Tuning a helical minibinder against DarP

The target is the dual-action ribosomal maturation protein DarP, from Betaproteobacteria: MHDTNDEFEPPSKSQKKREMKDLQSLGDQLVKLSNEHLRTLDLPERLLDAVREAKRLTSWGAISRQSQYIGKLMREVDPTPIQALLDRLQGKSDEHSAWLHLLERTRERLLADDKALQELLSKHPQADAQYLRTLIRNARKERDEQKPPKNFRTLFQSLKELMPEPELPGKSKADDTEDDDE

The starting design is a 66-residue minibinder: MSEEAIEEAERYGRRLERRLERLRRAREEAGDGDADADILDLLINQTWDRILDFYRWYKRVRRALQ

Folding the sequences together gives this model.
Amino acid sequence: MHDTNDEFEPPSKSQKKREMKDLQSLGDQLVKLSNEHLRTLDLPERLLDAVREAKRLTSWGAISRQSQYIGKLMREVDPTPIQALLDRLQGKSDEHSAWLHLLERTRERLLADDKALQELLSKHPQADAQYLRTLIRNARKERDEQKPPKNFRTLFQSLKELMPEPELPGKSKADDTEDDDE
Amino acid sequence: MSEEAIEEAERYGRRLERRLERLRRAREEAGDGDADADILDLLINQTWDRILDFYRWYKRVRRALQ
Repeated sequence: MHDTNDEFEPPSKSQKKREMKDLQSLGDQLVKLSNEHLRTLDLPERLLDAVREAKRLTSWGAISRQSQYIGKLMREVDPTPIQALLDRLQGKSDEHSAWLHLLERTRERLLADDKALQELLSKHPQADAQYLRTLIRNARKERDEQKPPKNFRTLFQSLKELMPEPELPGKSKADDTEDDDE
Repeated sequence: MSEEAIEEAERYGRRLERRLERLRRAREEAGDGDADADILDLLINQTWDRILDFYRWYKRVRRALQ
């Protein structure tokens, strides 16, 4: 006979607290989603309304009470699609930050090291070398003369166009095609 | 925990509330198409998290003093 503790043991008080903390955390993350992303989840109206109310609150006591209420409502839903969306968006956010840092580091290198432009052009043969040289030269001059950093900012925007943000793994082209259908 | 530390903590909580109010007002004024909308949403979400973390910590401290 198999030990009933392995198969039919009810959750301990500690296990119930951990499960509630996980649902509480998931509910808190719902409040941080855009309304557009919230609409993609098939949330019960009561939960959706509670999340929308939380987005309007500013008092820390009210925010905490609403967060707890959302956590209780989370017991009534399947958390799997919610967790899947949040995981996808976290990976997208991490990649976005890494991409912005890459652009920043690339701009810093271009201003500091003449070899950096040649390296960039070898990786991106479509780049307008003359335009980039002019932006780099003018950005250095702005810095040296303590002028407004107009060309410094323009250089960043040019790098964004040259080195576009990579797509997240697992995103389908059908979703991108719909977004691109102007 | 001293009374002075509790009062400082409460001042911190009120600063977070005022920050959230300012950020949400700025976000509403900017609108969805504004260049600053993404950074404002990020700052709102960070402030929201700090408020929740502060309240959970503060509630534990106040309960322990009873």

The site features the target's W60, a large aromatic side chain surrounded by binder I51, F54, Y55 and Y58 from helix 2. Nearby, binder W48 rests against target V31, K32, A54 and I63, while helix 1 hydrogen-bonds to the target stretch from K55 to W60. Every structure and binding effect here comes from computation, not experiment.

Each round swaps binder residues in the incumbent, the best design so far, and only improvements carry forward.

Round 1. Would L20->F/L52->M/F54->Y strengthen the binder's grip? Result: No, the predicted grip is far weaker. In the incumbent, L20 touches target T58, L52 meets target D28 and I63, and F54 lies against target W60. Larger or longer side chains may crowd these spots, but the variant cannot be placed reliably enough to tell.

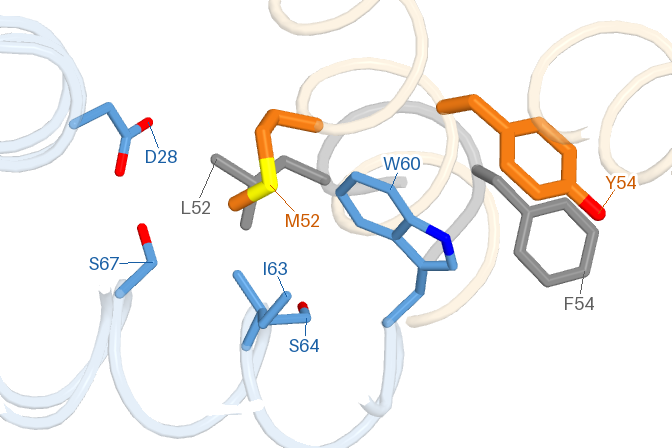
L52->M/F54->Y near target D28, W60 and I63, with old side chains gray, new ones orange and target residues blue. Here and below, any dashes link polar atoms that lie close in one sampled model; a bond that most other predictions lack is treated as absent in the text.

Round 2. E17->R/I51->L: keep or toss? Result: Toss; predicted binding worsens sharply. Binder E17, on helix 1, hydrogen-bonds to target W60 at both backbone and side chain, and I51 nestles against target W60 and I63. Arginine cannot accept hydrogen bonds as glutamate does, and leucine branches differently from isoleucine. With no dependable model of the complex, either could be responsible.

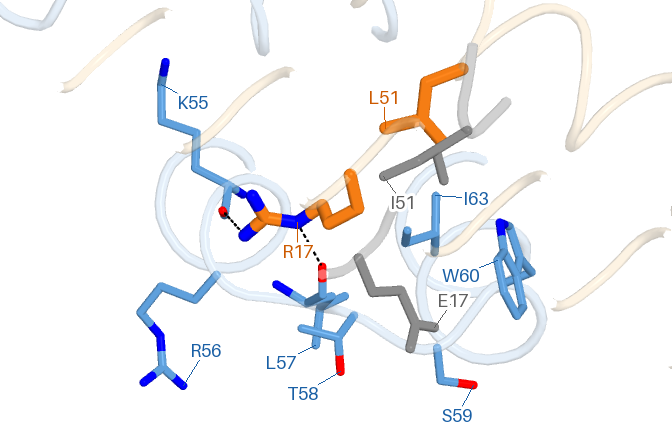
E17->R/I51->L beside target S59, W60 and I63.

Round 3. Does the R24->K/Y55->H/K59->H variant bind less well than the incumbent? Result: Yes, it is predicted to bind less well. Binder R24 donates hydrogen bonds to the target backbone at K55 and L57, Y55 covers target W60, G61 and S64, and K59 grazes target Q68. Shorter replacements might lose that reach, though their placement is uncertain.

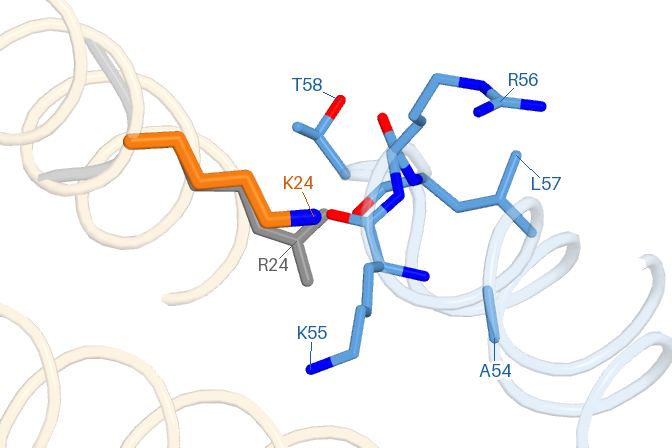
R24->K near target K55 and L57, with the variant laid onto the incumbent's pose.

Round 4. Would G13->M tighten the hold on DarP? Result: No, it loosens the modelled hold. Binder G13, on helix 1, only brushes target W60. Methionine offers more hydrophobic surface, but perhaps there is little room for it; no trustworthy pose emerges.

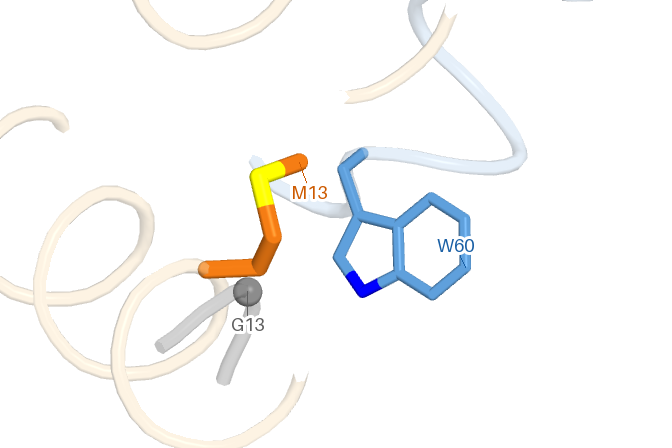
G13->M next to target W60.

Round 5. R14->D/E17->A: keep or toss, binding-wise? Result: Keep; predicted binding improves greatly, making this the incumbent. Binder R14 had no steady contact, whereas D14 hydrogen-bonds to target W60. A17 gives up glutamate's bonds to that residue but still touches target S59. Elsewhere, binder W48 gains a hydrogen bond to the target's D28 backbone and Y55 gains one to target Q68, while E21 loses its bond to target T58 and L52 leaves target I63. Moving the acid one helical turn may let the binder settle better, though neither swap is tested alone.

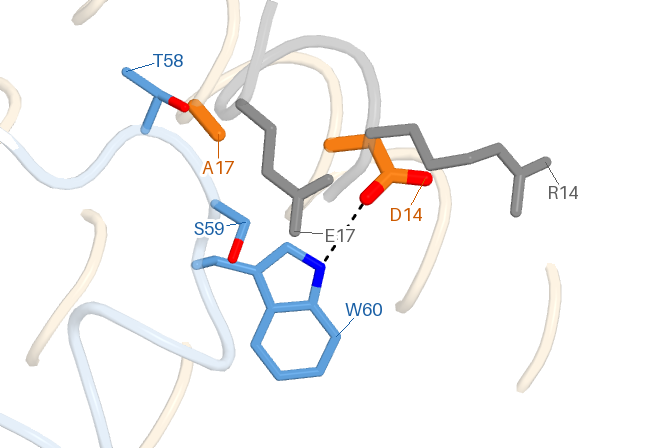
R14->D/E17->A alongside target T58, S59 and W60.

Round 6. Does E21->Q/R24->M bind less well than the new incumbent? Result: Yes, far less well in the prediction. Q21 still touches target T58 and M24 still touches target K55, but methionine cannot make arginine's hydrogen bonds to the backbone. The binder shifts, and its W48 loses the bond to target D28. This suggests that R24 helps anchor the pose.

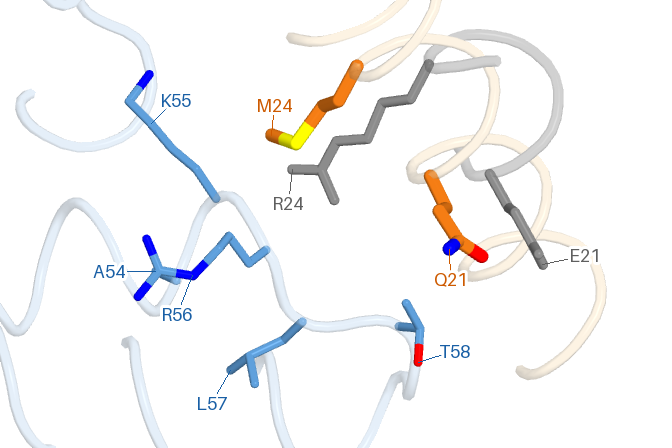
E21->Q/R24->M facing target K55, L57 and T58.

Round 7. Would D14->F/R24->E/I51->M strengthen the grip? Result: No, the computed grip weakens greatly, and the pose is unresolved. Phenylalanine cannot make D14's hydrogen bond to target W60, glutamate cannot donate to the target carbonyls that R24 reaches, and methionine reshapes a contact with target W60 and I63. Any of these could hurt.

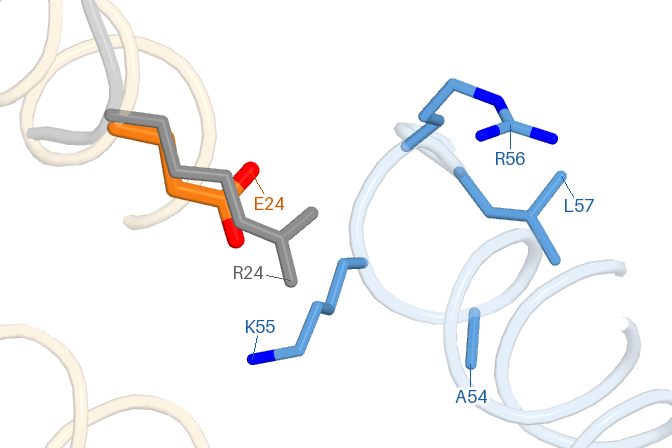
R24->E near target K55 and L57, with the variant superimposed on the incumbent's pose.

Round 8. A17->R: keep or toss? Result: Toss; expected binding falls steeply. Binder A17 sits against target S59, and the variant finds no convincing placement. This lone swap suggests that a long, positive side chain fits poorly against the target loop.

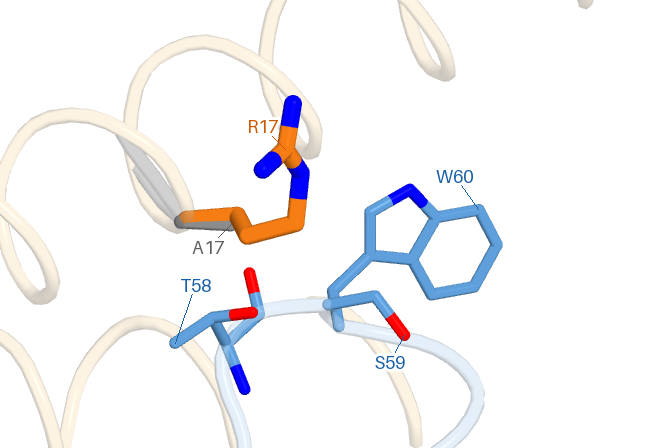
A17->R by target T58, S59 and W60, with the variant laid onto the incumbent's pose.

Round 9. Does I6->V/R56->K/L65->M bind less well than the incumbent? Result: No, it is predicted to bind better, and all three swaps carry forward. Binder positions 6 and 65 have no steady target contact before or after, and K56 drops the salt bridge that arginine made with target D28. The contacts do not explain this gain.

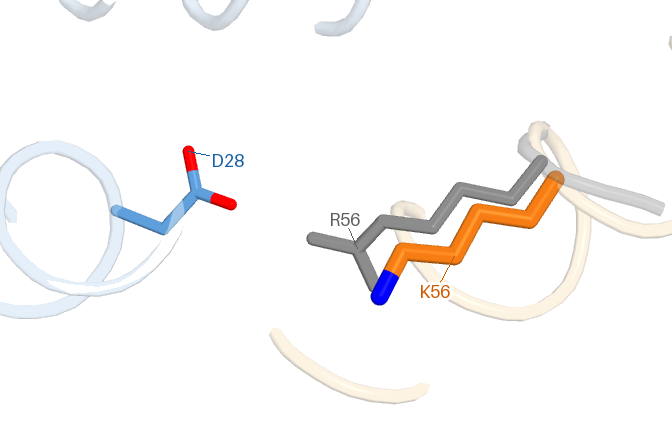
R56->K and target D28.

Round 10. Would A17->S strengthen how the binder grips DarP? Result: Yes, predicted binding strengthens, and S17 joins the incumbent. Alanine simply rested against target S59 and W60; serine hydrogen-bonds to the target backbone at T58 and W60. Binder R24 loses a backbone bond to target A54, apparently an affordable trade. A hydroxyl can both donate and accept, and serine is probably small enough to do so without crowding the loop.

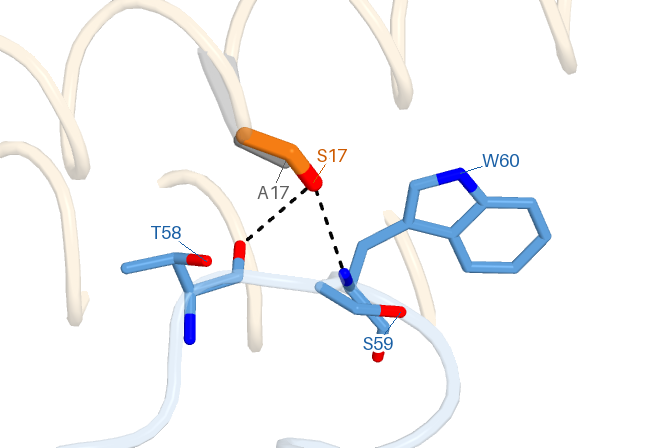
A17->S with target T58, S59 and W60, the old binder laid onto the new pose.

Round 11. D34->W/Q46->H: keep or toss? Result: Toss; modelled binding is much worse. These positions face a second target patch, where binder loop residue D34 skims R153 and binder Q46 hydrogen-bonds to H101. Neither replacement holds a steady contact. The binder shifts, losing its D36 salt bridge to target R107 and its D38 and I39 contacts with target L100. Losing glutamine's bond is one plausible cause.

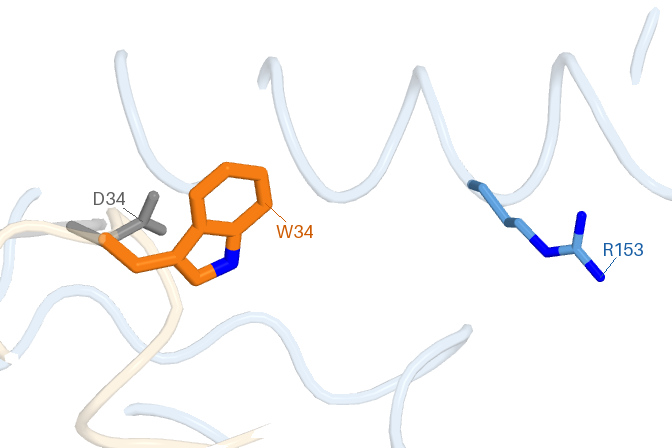
D34->W near target R153.

Round 12. Does L20->Y/Y55->L bind less well than the incumbent? Result: No, about as well by prediction, so the incumbent stays. Y20 turns glancing contacts into packing against target T58 and I63, while L55 retains target W60 and S64 but loses the hydrogen bond to Q68. The pose shifts, shedding contacts with target L100, E104 and R107 and adding one with H96. Gains and losses may cancel.

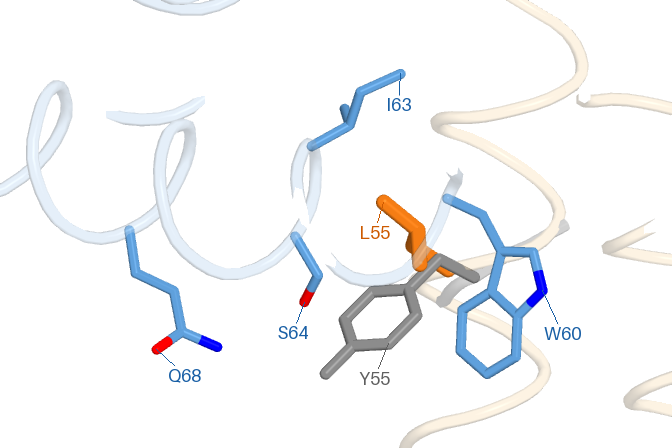
Y55->L among target W60, S64 and Q68.

Round 13. Would G13->M/Q46->T firm up the grip? Result: No, the predicted grip weakens. M13 now presses against target W60, but binder F54 loses its contact there, so methionine may merely displace a neighbor. T46 also lacks glutamine's hold on target H101.

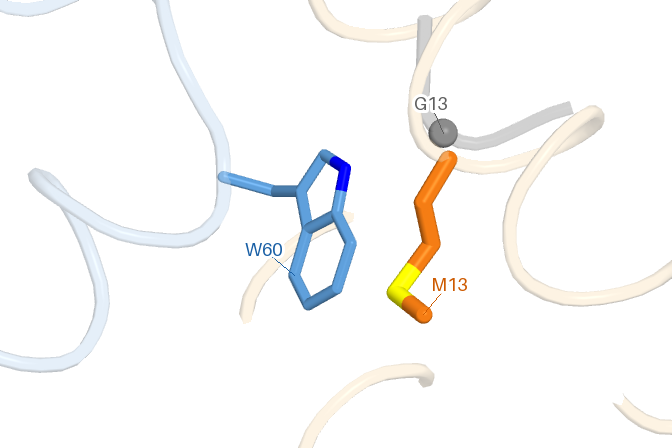
G13->M beside target W60.

Round 14. E21->D/I51->V/Y58->N: keep or toss? Result: Toss; computed binding drops sharply. All three side chains shrink. D21 still reaches target T58, but V51 keeps only target I63 and N58 scarcely reaches target W60. Binder E10 and Y55 also lose their packing on W60, and S17 trades its backbone bond there for simple contact. Uncovering the tryptophan is the likely cost.

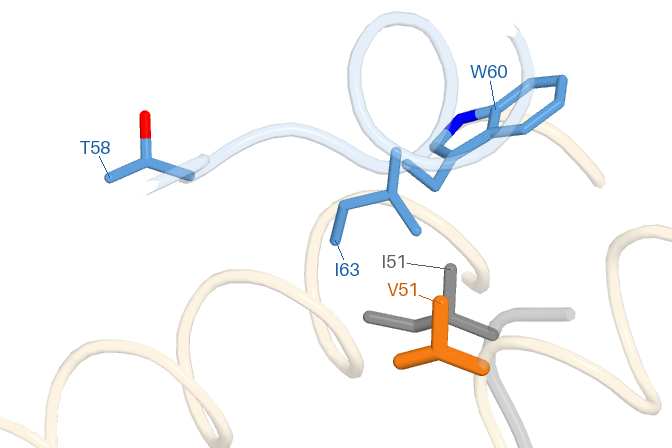
I51->V near target T58, W60 and I63.

Round 15. Does R19->N/R24->W/Q46->S bind less well than the incumbent? Result: Yes, predicted binding is far poorer. Binder position 19 has no steady contact either way. W24 loses arginine's bond to the target's K55 backbone, S46 loses target H101, and the binder slides off target L100 and R107. Removing two polar anchors together probably unsettles it.

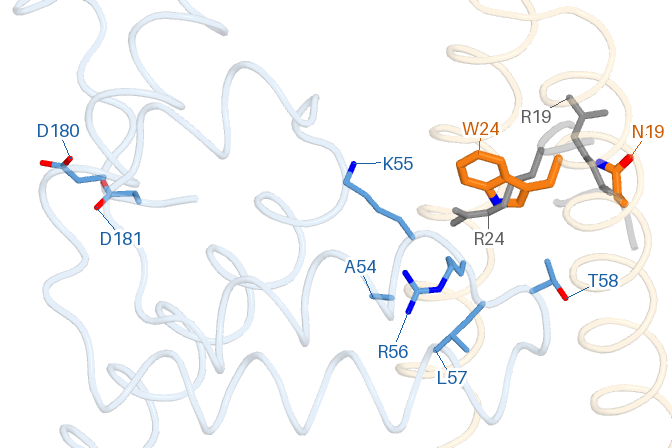
R19->N/R24->W with target K55, L57, T58, D180 and D181.

Round 16. Would R15->K/R19->G strengthen the hold? Result: No, modelled binding stays roughly where it was, and neither swap is kept. These helix 1 positions make no steady target contact before or after, which may explain their tolerance.

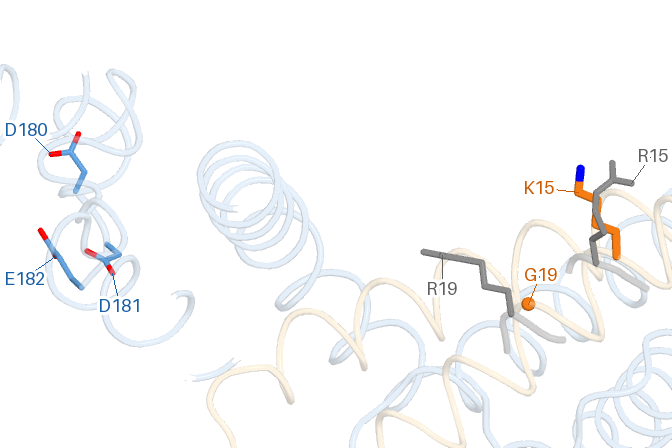
R15->K/R19->G with target D180, D181 and E182.

Round 17. A35->H/I51->L: keep or toss? Result: Toss; predicted binding worsens greatly. In the binder loop, H35 loses alanine's contact with target Q157, while L51 keeps target W60 but loses I63. The pose shifts, shedding contacts with target L100, E104 and R107. Similar losses were tolerated in round 12, so the local fit at position 35 or 51 may matter more.

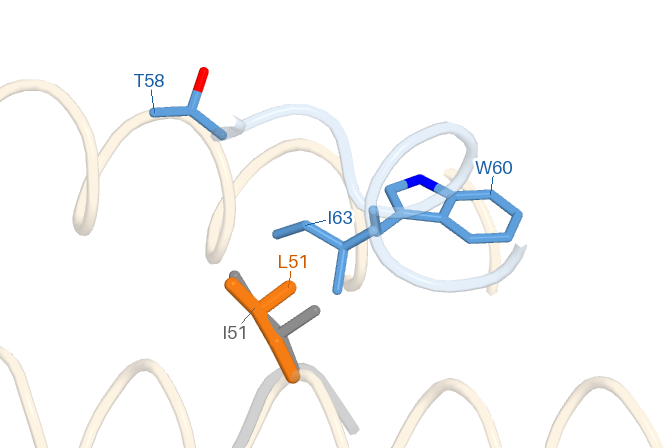
I51->L beside target T58, W60 and I63.

Round 18. Does R50->H/R63->I bind less well than the incumbent? Result: No, it is expected to bind about equally, and the incumbent stands. On helix 2, R50 has no steady partner and R63 only grazes target D6. Neither replacement engages the target, so there seems little to lose.

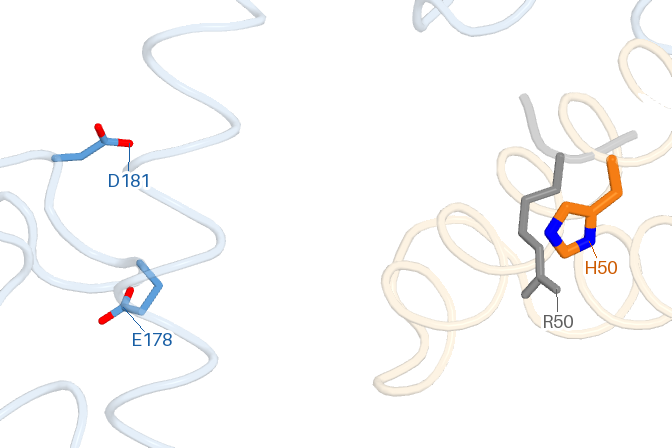
R50->H with target E178 and D181.

The best design carries I6->V/R14->D/E17->S/R56->K/L65->M, has a confidently modelled interface, and is predicted to bind far better than the start: MSEEAVEEAERYGDRLSRRLERLRRAREEAGDGDADADILDLLINQTWDRILDFYKWYKRVRRAMQ

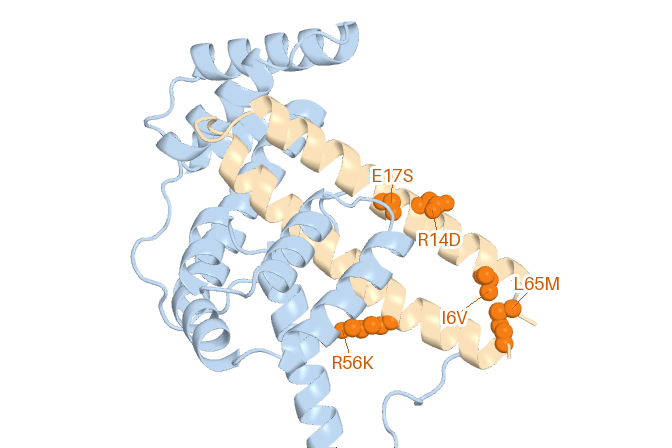
The whole final complex, with the target pale blue, the binder pale orange and side chains that differ from the start as orange spheres.

So what does DarP want? The predictions favor enclosing target W60 with binder I51, F54, Y55 and Y58, with D14 accepting a hydrogen bond from it. Isoleucine at 51 spans target W60 and I63, which valine and leucine fail to do in their models. Binder position 17 does best small and polar, with serine bonding to the target loop's backbone. Binder W48, N45 and D49 gather around target K32, though none was varied.

The models also favor arginine at binder position 24, donating to the target's K55 backbone, and glutamine at 46, reaching target H101. Every replacement at 24, 46 or 51 accompanies poorer predicted binding, although always alongside other swaps. On the second patch, binder I39 and L42 supply hydrophobic cover for target L100, and D36 pairs with target R107.

The clearest things to avoid, each predicted to hurt by itself, are arginine at binder position 17 and methionine at 13. Shrinking several side chains around target W60 at once also looks costly.